# Refining a nanobody against Asuc_1977

The target is the UPF0235 protein Asuc_1977 from Actinobacillus succinogenes.

Target sequence: MTAVEQTADGIRLRIMLQPKASKDAIIGLHDEELKISITAPPVDGAANAHLIKYLSKAFKVPKSAVQLEKGELNRHKQVFIPAPKIIPEAVRQLLDNP

Starting nanobody, numbered sequentially along the chain: EVQLVESGGGVVQPGGSLRLSCAASGFTLSDYSVYWYRQAAGIERELIASIFLSGRIKYVDSVKGRFTISRDNSENTMYLQMNSLRAEDTGLYYCAAFRMILLPSGGPALYWGQGTLVTVSS

Here is the predicted structure of the unmutated complex.
Amino acid sequence: MTAVEQTADGIRLRIMLQPKASKDAIIGLHDEELKISITAPPVDGAANAHLIKYLSKAFKVPKSAVQLEKGELNRHKQVFIPAPKIIPEAVRQLLDNP
Amino acid sequence: EVQLVESGGGVVQPGGSLRLSCAASGFTLSDYSVYWYRQAAGIERELIASIFLSGRIKYVDSVKGRFTISRDNSENTMYLQMNSLRAEDTGLYYCAAFRMILLPSGGPALYWGQGTLVTVSS
Repeated sequence: MTAVEQTADGIRLRIMLQPKASKDAIIGLHDEELKISITAPPVDGAANAHLIKYLSKAFKVPKSAVQLEKGELNRHKQVFIPAPKIIPEAVRQLLDNP
Repeated sequence: EVQLVESGGGVVQPGGSLRLSCAASGFTLSDYSVYWYRQAAGIERELIASIFLSGRIKYVDSVKGRFTISRDNSENTMYLQMNSLRAEDTGLYYCAAFRMILLPSGGPALYWGQGTLVTVSS
């Protein structure tokens, strides 16, 4: 399993989430996961909602399209993003250089 | 020219039914995953139904059991059958078709229709 996966229907991400950071950012590859920082506190509902909002903006999809597939209650998350309008540069670079 | 065109919207009473169509031209719809979205006034567009390229179908909970997404590849058309309609289903309904063209030379190809209005009112 890789940190970023191109599928026929969209992009799947295996995320290591870092809450309570100074900014929202896709940091890069960390232990075969995509490290993402968010400013939200490490309270599961708030962190998940903020991550969904961030990914919605980054891939230009509605928040409702962002699917949290695994990791509702921990920092290791699997997210599927169907029909993204764009692929963020940090993600595209990882897809290009697996 | 690539185009998706929705039709079948209209005014219906609560509990009623409508069938939306989305006809594709300029590309082969069977090569794409297909989606219906809706947008009520003042609200972010919502993904409500999907047929993934594998054939797997997914619905948002609010429409599950009431709406059915389908496609007819011989007519290059997708559909949304909407039953047991409620006032909260009122909105502009859009179809979309998506294909991931293999990276690094490719990327997402996403096409949208212009929308068809559904109004559920007594």

All structures and outcomes here are computed predictions, and none has been tested by experiment.

Round 1 makes four swaps in the binder's CDR3 loop: p.Phe98Tyr, p.Met100Ser, p.Leu102Asn and p.Pro108His. The result ranks higher than the starting design. Tyr98 rests against the target's Asp9, Gly10, Ala83 and Pro84, as phenylalanine does. Ser100 gives up methionine's reach to target Gly10, Ile11 and Ile87, but stays against Gln6 and Ala8 and adds hydrogen bonds from its hydroxyl to the backbone of Thr7 and Ala8.

Where the binder's Pro108 leans on target Ile87, His108 hydrogen bonds to the backbone of Pro84 and Lys85. Binder Leu102 only grazes target Gln6, and Asn102 has no lasting contact. Nearby, the backbone bond to Gln6 from binder Leu103 gives way to bonds from Gly106 and Gly107. Polar side chains seem to suit the target's exposed backbone, though this round cannot credit any single swap. All four are carried forward.

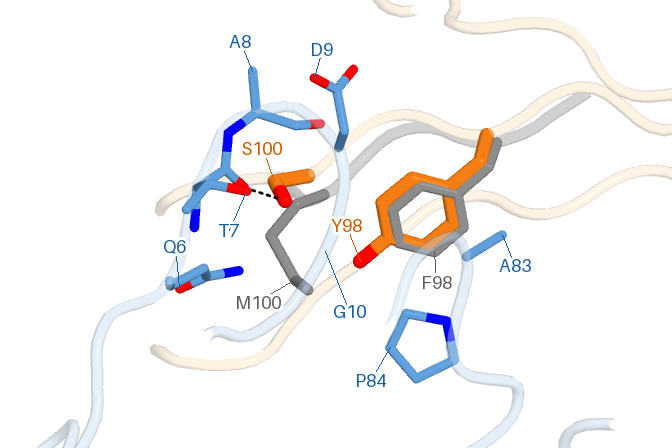
The swaps p.Met100Ser and p.Phe98Tyr beside target Gln6 to Gly10, Ala83 and Pro84, with old side chains in gray, new ones in orange and target residues in blue. The close-ups each come from a single predicted structure, whose polar contacts are dashed; some don't hold up in repeat predictions, and the text doesn't count them.

Round 2 tries p.Lys58Leu in CDR2, and predicted affinity is about level with the best design so far. Lysine lies against the target's Gln67, which the shorter leucine hardly reaches. Small gains appear elsewhere, including contact between binder Leu53 and target Asp9. Either they compensate or the Gln67 contact matters little. Lys58 stays.

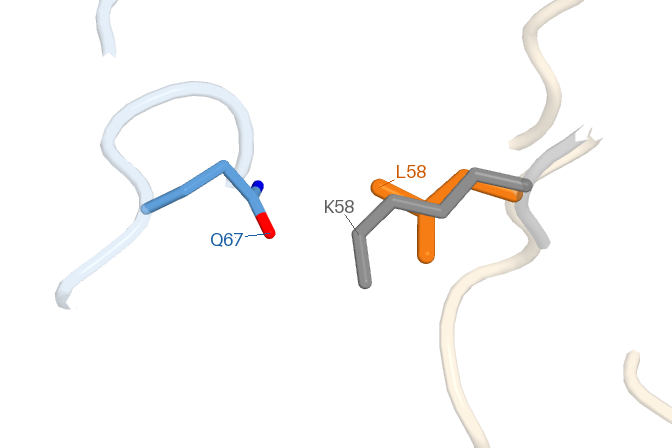
The swap p.Lys58Leu beside target Gln67.

In round 3, p.Ile101Ser in CDR3 leaves the ranking essentially unchanged. Isoleucine only brushes the target's Gln6, while serine bonds to it through the backbone, which needs no particular side chain. Binder Ser105 and Gly106 gain hydrogen bonds to target Leu95 and Arg92, respectively, and binder His108 loses its bond to target Lys85. The loop appears to trade contacts without net benefit, and the swap is dropped.

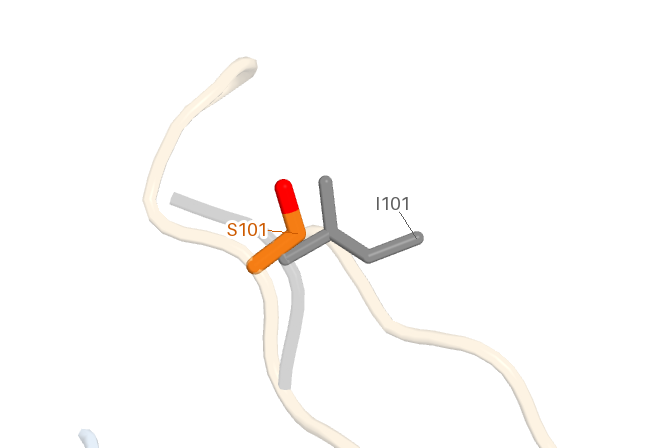
The swap p.Ile101Ser, with no target residue near enough to draw.

Round 4 introduces p.Ser105Tyr, further along CDR3, and is predicted to weaken binding. Serine sits against Leu95 and Asp96 in a target helix and hydrogen bonds to Asp96. Tyrosine leaves Asp96 and spreads across target Gln6, Ile87, Arg92 and Leu95, while binder Gly106 loses its backbone bond to Gln6. The bulky ring may disturb the loop's fit even as it covers more of the target. The design keeps Ser105.

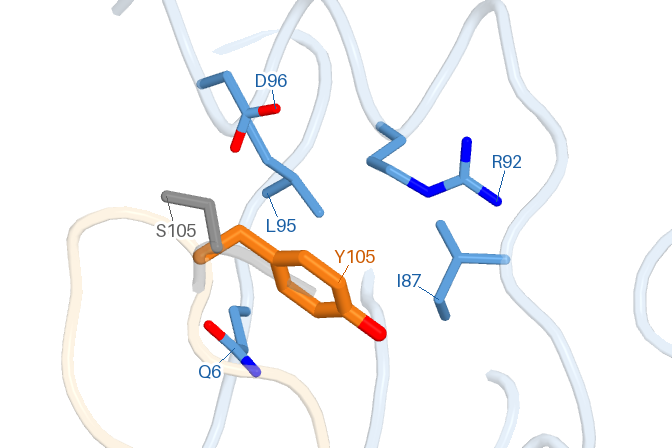
The swap p.Ser105Tyr among target Gln6, Ile87, Arg92, Leu95 and Asp96.

Round 5 restores a starting CDR3 residue with p.Tyr98Phe, and the design ranks far lower. Both rings touch the same target residues, Asp9, Gly10, Ala83 and Pro84, so the local contacts do not explain the drop. Further away, binder His108 and Leu110 lose their hold on target Lys85, while new hydrogen bonds form to target Asp9 and Asp96. In this version of the loop, removing the hydroxyl may act indirectly. Tyr98 is retained.

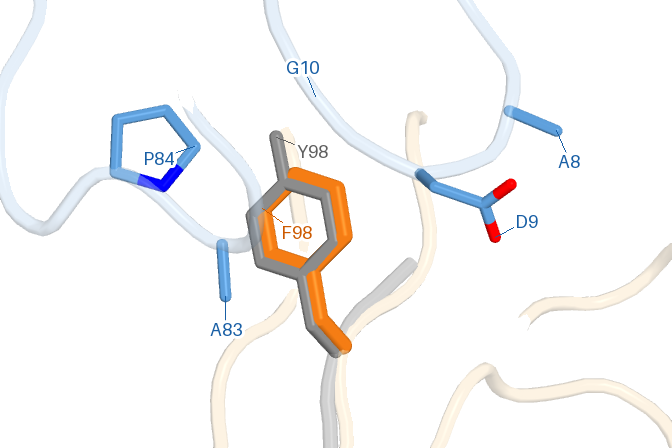
The swap p.Tyr98Phe with target Ala8, Asp9, Gly10, Ala83 and Pro84.

With p.Ser105Ile in round 6, predicted affinity holds roughly steady. Isoleucine keeps serine's contact with the target's Leu95 and Asp96, but its side chain cannot hydrogen bond. The bond to Asp96 therefore looks dispensable, which suggests that tyrosine's trouble here has more to do with size or shape. Serine remains in place.

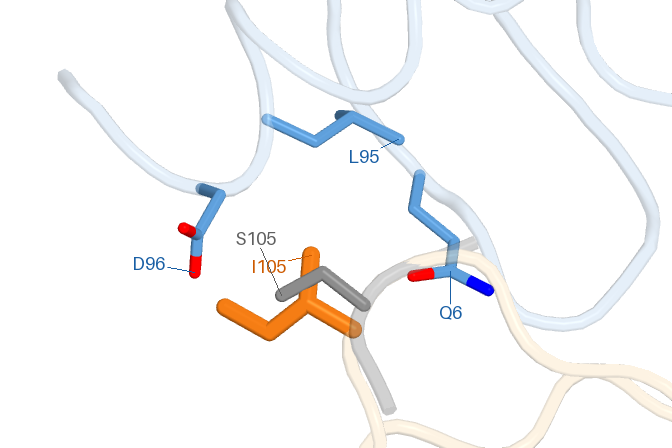
The swap p.Ser105Ile near target Gln6, Leu95 and Asp96.

Round 7 combines p.Ser33Arg in CDR1, p.Phe52His in CDR2, and p.Tyr98Asn and p.Ser105His in CDR3. Together they rank far worse. The binder has no reliable predicted placement, so its new contacts cannot be read. In the best design so far, Ser33, Phe52 and Tyr98 all meet the target's Asp9, and Phe52 also lies against target Phe80. Changing them together plausibly breaks up that cluster, but no individual swap can be blamed. None is kept.

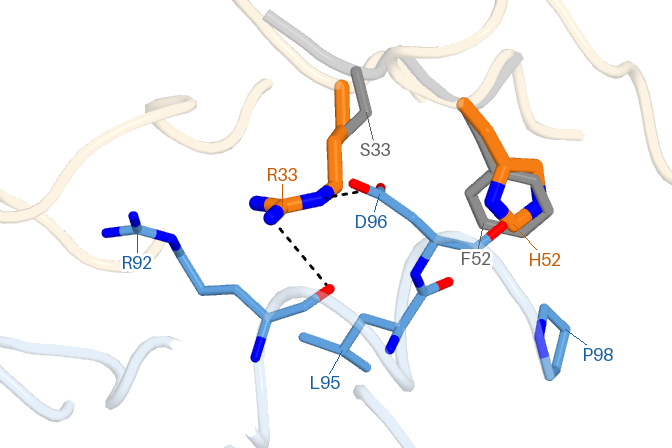
The swaps p.Phe52His and p.Ser33Arg, with the old binder overlaid on the new pose and target Arg92, Leu95, Asp96 and Pro98 drawn.

Round 8 tests p.His108Pro, a return to the starting residue, and predicted affinity falls sharply. Histidine hydrogen bonds to the backbone of the target's Pro84 and Lys85, whereas with proline the binder's position becomes uncertain. Proline cannot donate a hydrogen bond and also restricts the backbone, so either property could be responsible. Because the swap is made alone, it shows that His108 matters in this loop, and histidine stays.

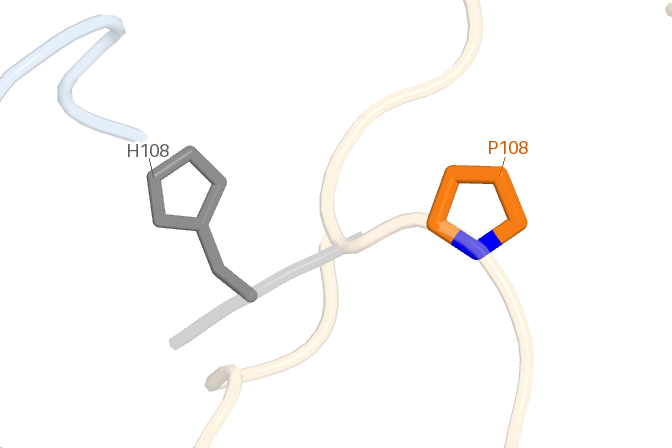
The swap p.His108Pro, with the old binder overlaid on the new pose and no target residue close enough to draw.

Round 9 changes the neighboring position with p.Gly107Glu, which is predicted to strengthen binding. Glutamate keeps glycine's backbone hydrogen bond to the target's Gln6, and binder Leu103 gains contact with target Thr7. No salt bridge appears, so the contacts give the new charge no clear role. One possibility is that replacing a flexible glycine steadies the loop. Glu107 joins the best design so far.

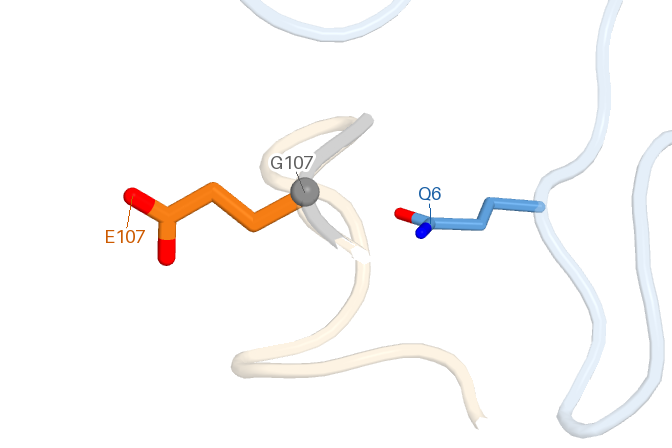
The swap p.Gly107Glu beside target Gln6.

In round 10, p.Pro104Met in CDR3 is expected to hurt. Proline skims the target's Gln6 and Leu95, and methionine makes similarly faint contact with target Leu95, Asp96 and Pro98. The larger changes lie elsewhere. Binder Ser33 loses its hydrogen bond to target Asp9, Leu53 leaves target Ala8, and Ser100 loses a bond to target Gln6, although binder Tyr35 and Tyr98 pick up contacts along the same stretch. Proline's rigidity may help seat the binder, and it is retained.

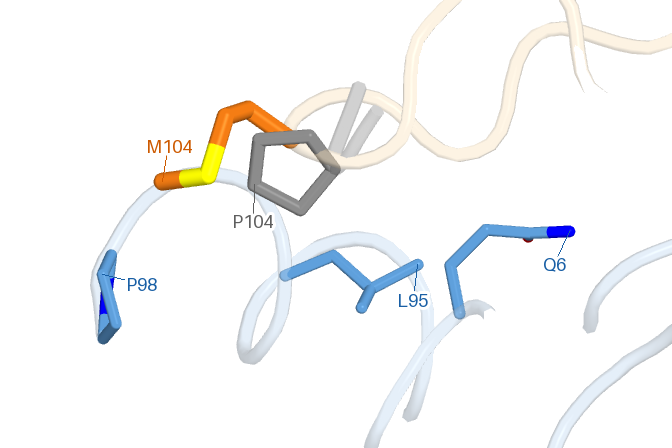
The swap p.Pro104Met near target Gln6, Leu95 and Pro98.

Round 11 makes the swap p.Leu103Pro, and the design ranks slightly higher. Leucine touches the target's Gln6 and Thr7, while proline touches only Gln6, and binder Ser100 loses a hydrogen bond to Gln6. These losses do not account for a gain, though a stiffer loop, with Pro103 next to Pro104, might. The swap is carried forward.

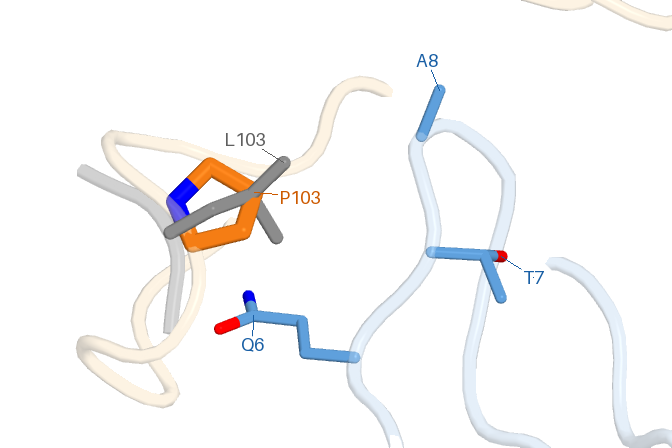
The swap p.Leu103Pro alongside target Gln6, Thr7 and Ala8.

Round 12 brings p.Ile101Leu, which makes no appreciable difference to the ranking. Both residues make only glancing contact with the target's Gln6, and binder Ser105 gains a backbone bond to target Arg92. Taken with the serine in round 3, this suggests that the side chain at binder position 101 contributes little. Ile101 stays.

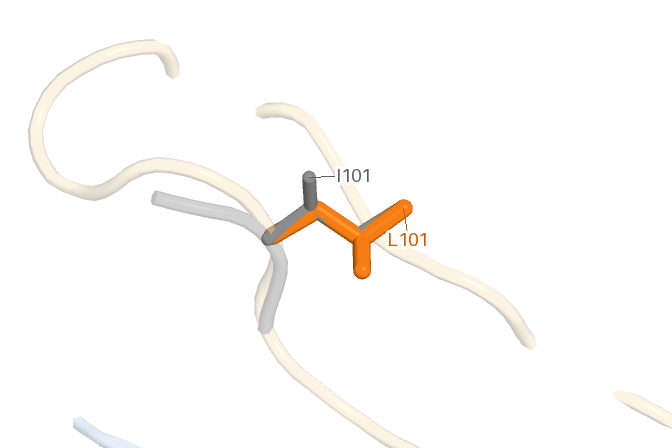
The swap p.Ile101Leu, with no target residue within drawing range.

Round 13 groups p.Ser33Gly, p.Phe52Tyr, p.Tyr98Phe and p.Ile101Ser across the three binding loops. Predicted affinity falls steeply, and no trustworthy arrangement of the complex emerges. Glycine removes the hydroxyl that bonds to the target's Asp9, while tyrosine adds one to the ring lying against target Asp9 and Phe80. As in round 7, several neighbors of Asp9 change at once, and their effects cannot be separated. All four swaps are discarded.

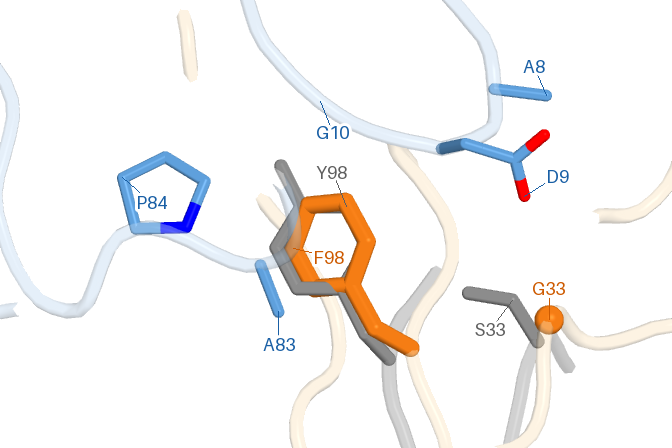
The swaps p.Tyr98Phe and p.Ser33Gly with target Ala8, Asp9, Gly10, Ala83 and Pro84.

Round 14 applies p.Tyr98Phe alone, and it ranks about even with the best design so far. Either ring sits against the target's Asp9, Gly10, Ala83 and Pro84. The same swap is very costly in round 5, but the binder now carries Pro103 and Glu107, which may make the loop less dependent on the hydroxyl. The result also suggests that this swap alone does not explain round 13. With nothing gained, Tyr98 remains.

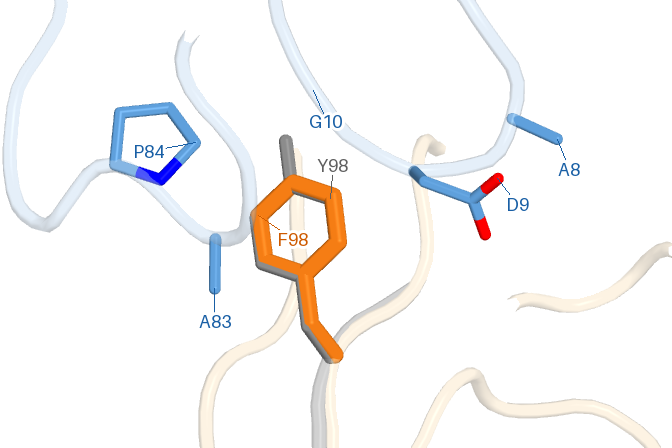
The swap p.Tyr98Phe next to target Ala8, Asp9, Gly10, Ala83 and Pro84.

Round 15 tries p.Ser33Asn in CDR1, and it is predicted to weaken binding greatly. Serine nestles against the target's Asp9 and hydrogen bonds to it, but the asparagine variant cannot be placed with any certainty. Asparagine can also donate hydrogen bonds, so polarity alone seems insufficient, and the site may need serine's particular size and geometry. That reading fits the arginine and glycine variants too, although those come with other swaps. Ser33 is kept.

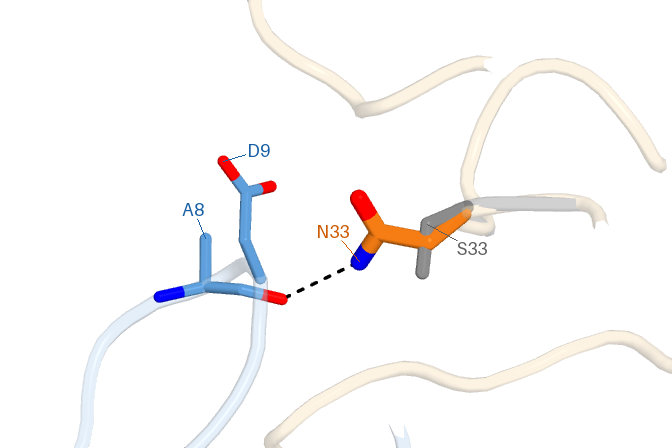
The swap p.Ser33Asn beside target Ala8 and Asp9.

The best design overall comes from round 11. It carries p.Phe98Tyr, p.Met100Ser, p.Leu102Asn, p.Leu103Pro, p.Gly107Glu and p.Pro108His, all in CDR3. It ranks far higher than the start, and its interface is predicted with confidence.

Final sequence: EVQLVESGGGVVQPGGSLRLSCAASGFTLSDYSVYWYRQAAGIERELIASIFLSGRIKYVDSVKGRFTISRDNSENTMYLQMNSLRAEDTGLYYCAAYRSINPPSGEHALYWGQGTLVTVSS

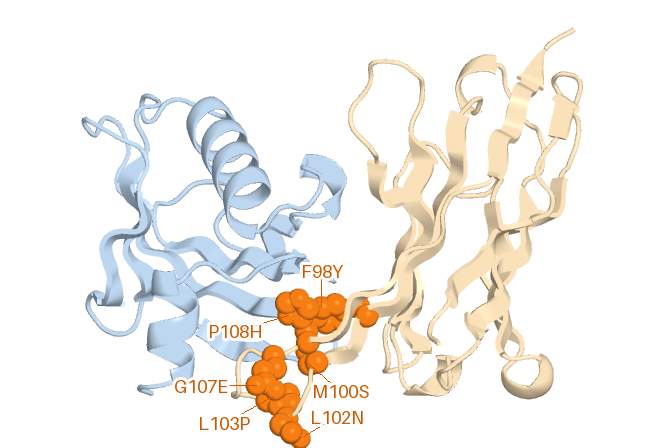
The whole final complex, with the target in pale blue, the binder in pale orange and side chains that differ from the start as orange spheres.

The predictions favor a binder that surrounds the target's Asp9 with a small hydroxyl side chain at position 33 and aromatic rings at 52 and 98. Tyrosine is the safer choice at 98, since phenylalanine matches it only in the later loop, while Phe52 is never tested alone. They also favor side chains that hydrogen bond to the target's backbone: His108 at target Pro84 and Lys85 and, on less direct evidence, Ser100 at target Thr7 and Ala8. The binder's Tyr35 meets target Pro82 and Ala83, and its framework residues Tyr37, Glu44 and Leu47 cover target Pro62 to Ala65, though none of these is varied.

Within CDR3, the predictions favor prolines at 103 and 104 and glutamate at 107, perhaps because they shape the backbone that bonds to target Gln6 and Arg92. Binder positions 58 and 101 tolerate the alternatives tried singly, and 105 accepts serine or isoleucine. The changes to avoid are tyrosine at 105, methionine at 104, proline at 108, and replacing Ser33, whether alone or together with the rings around the target's Asp9.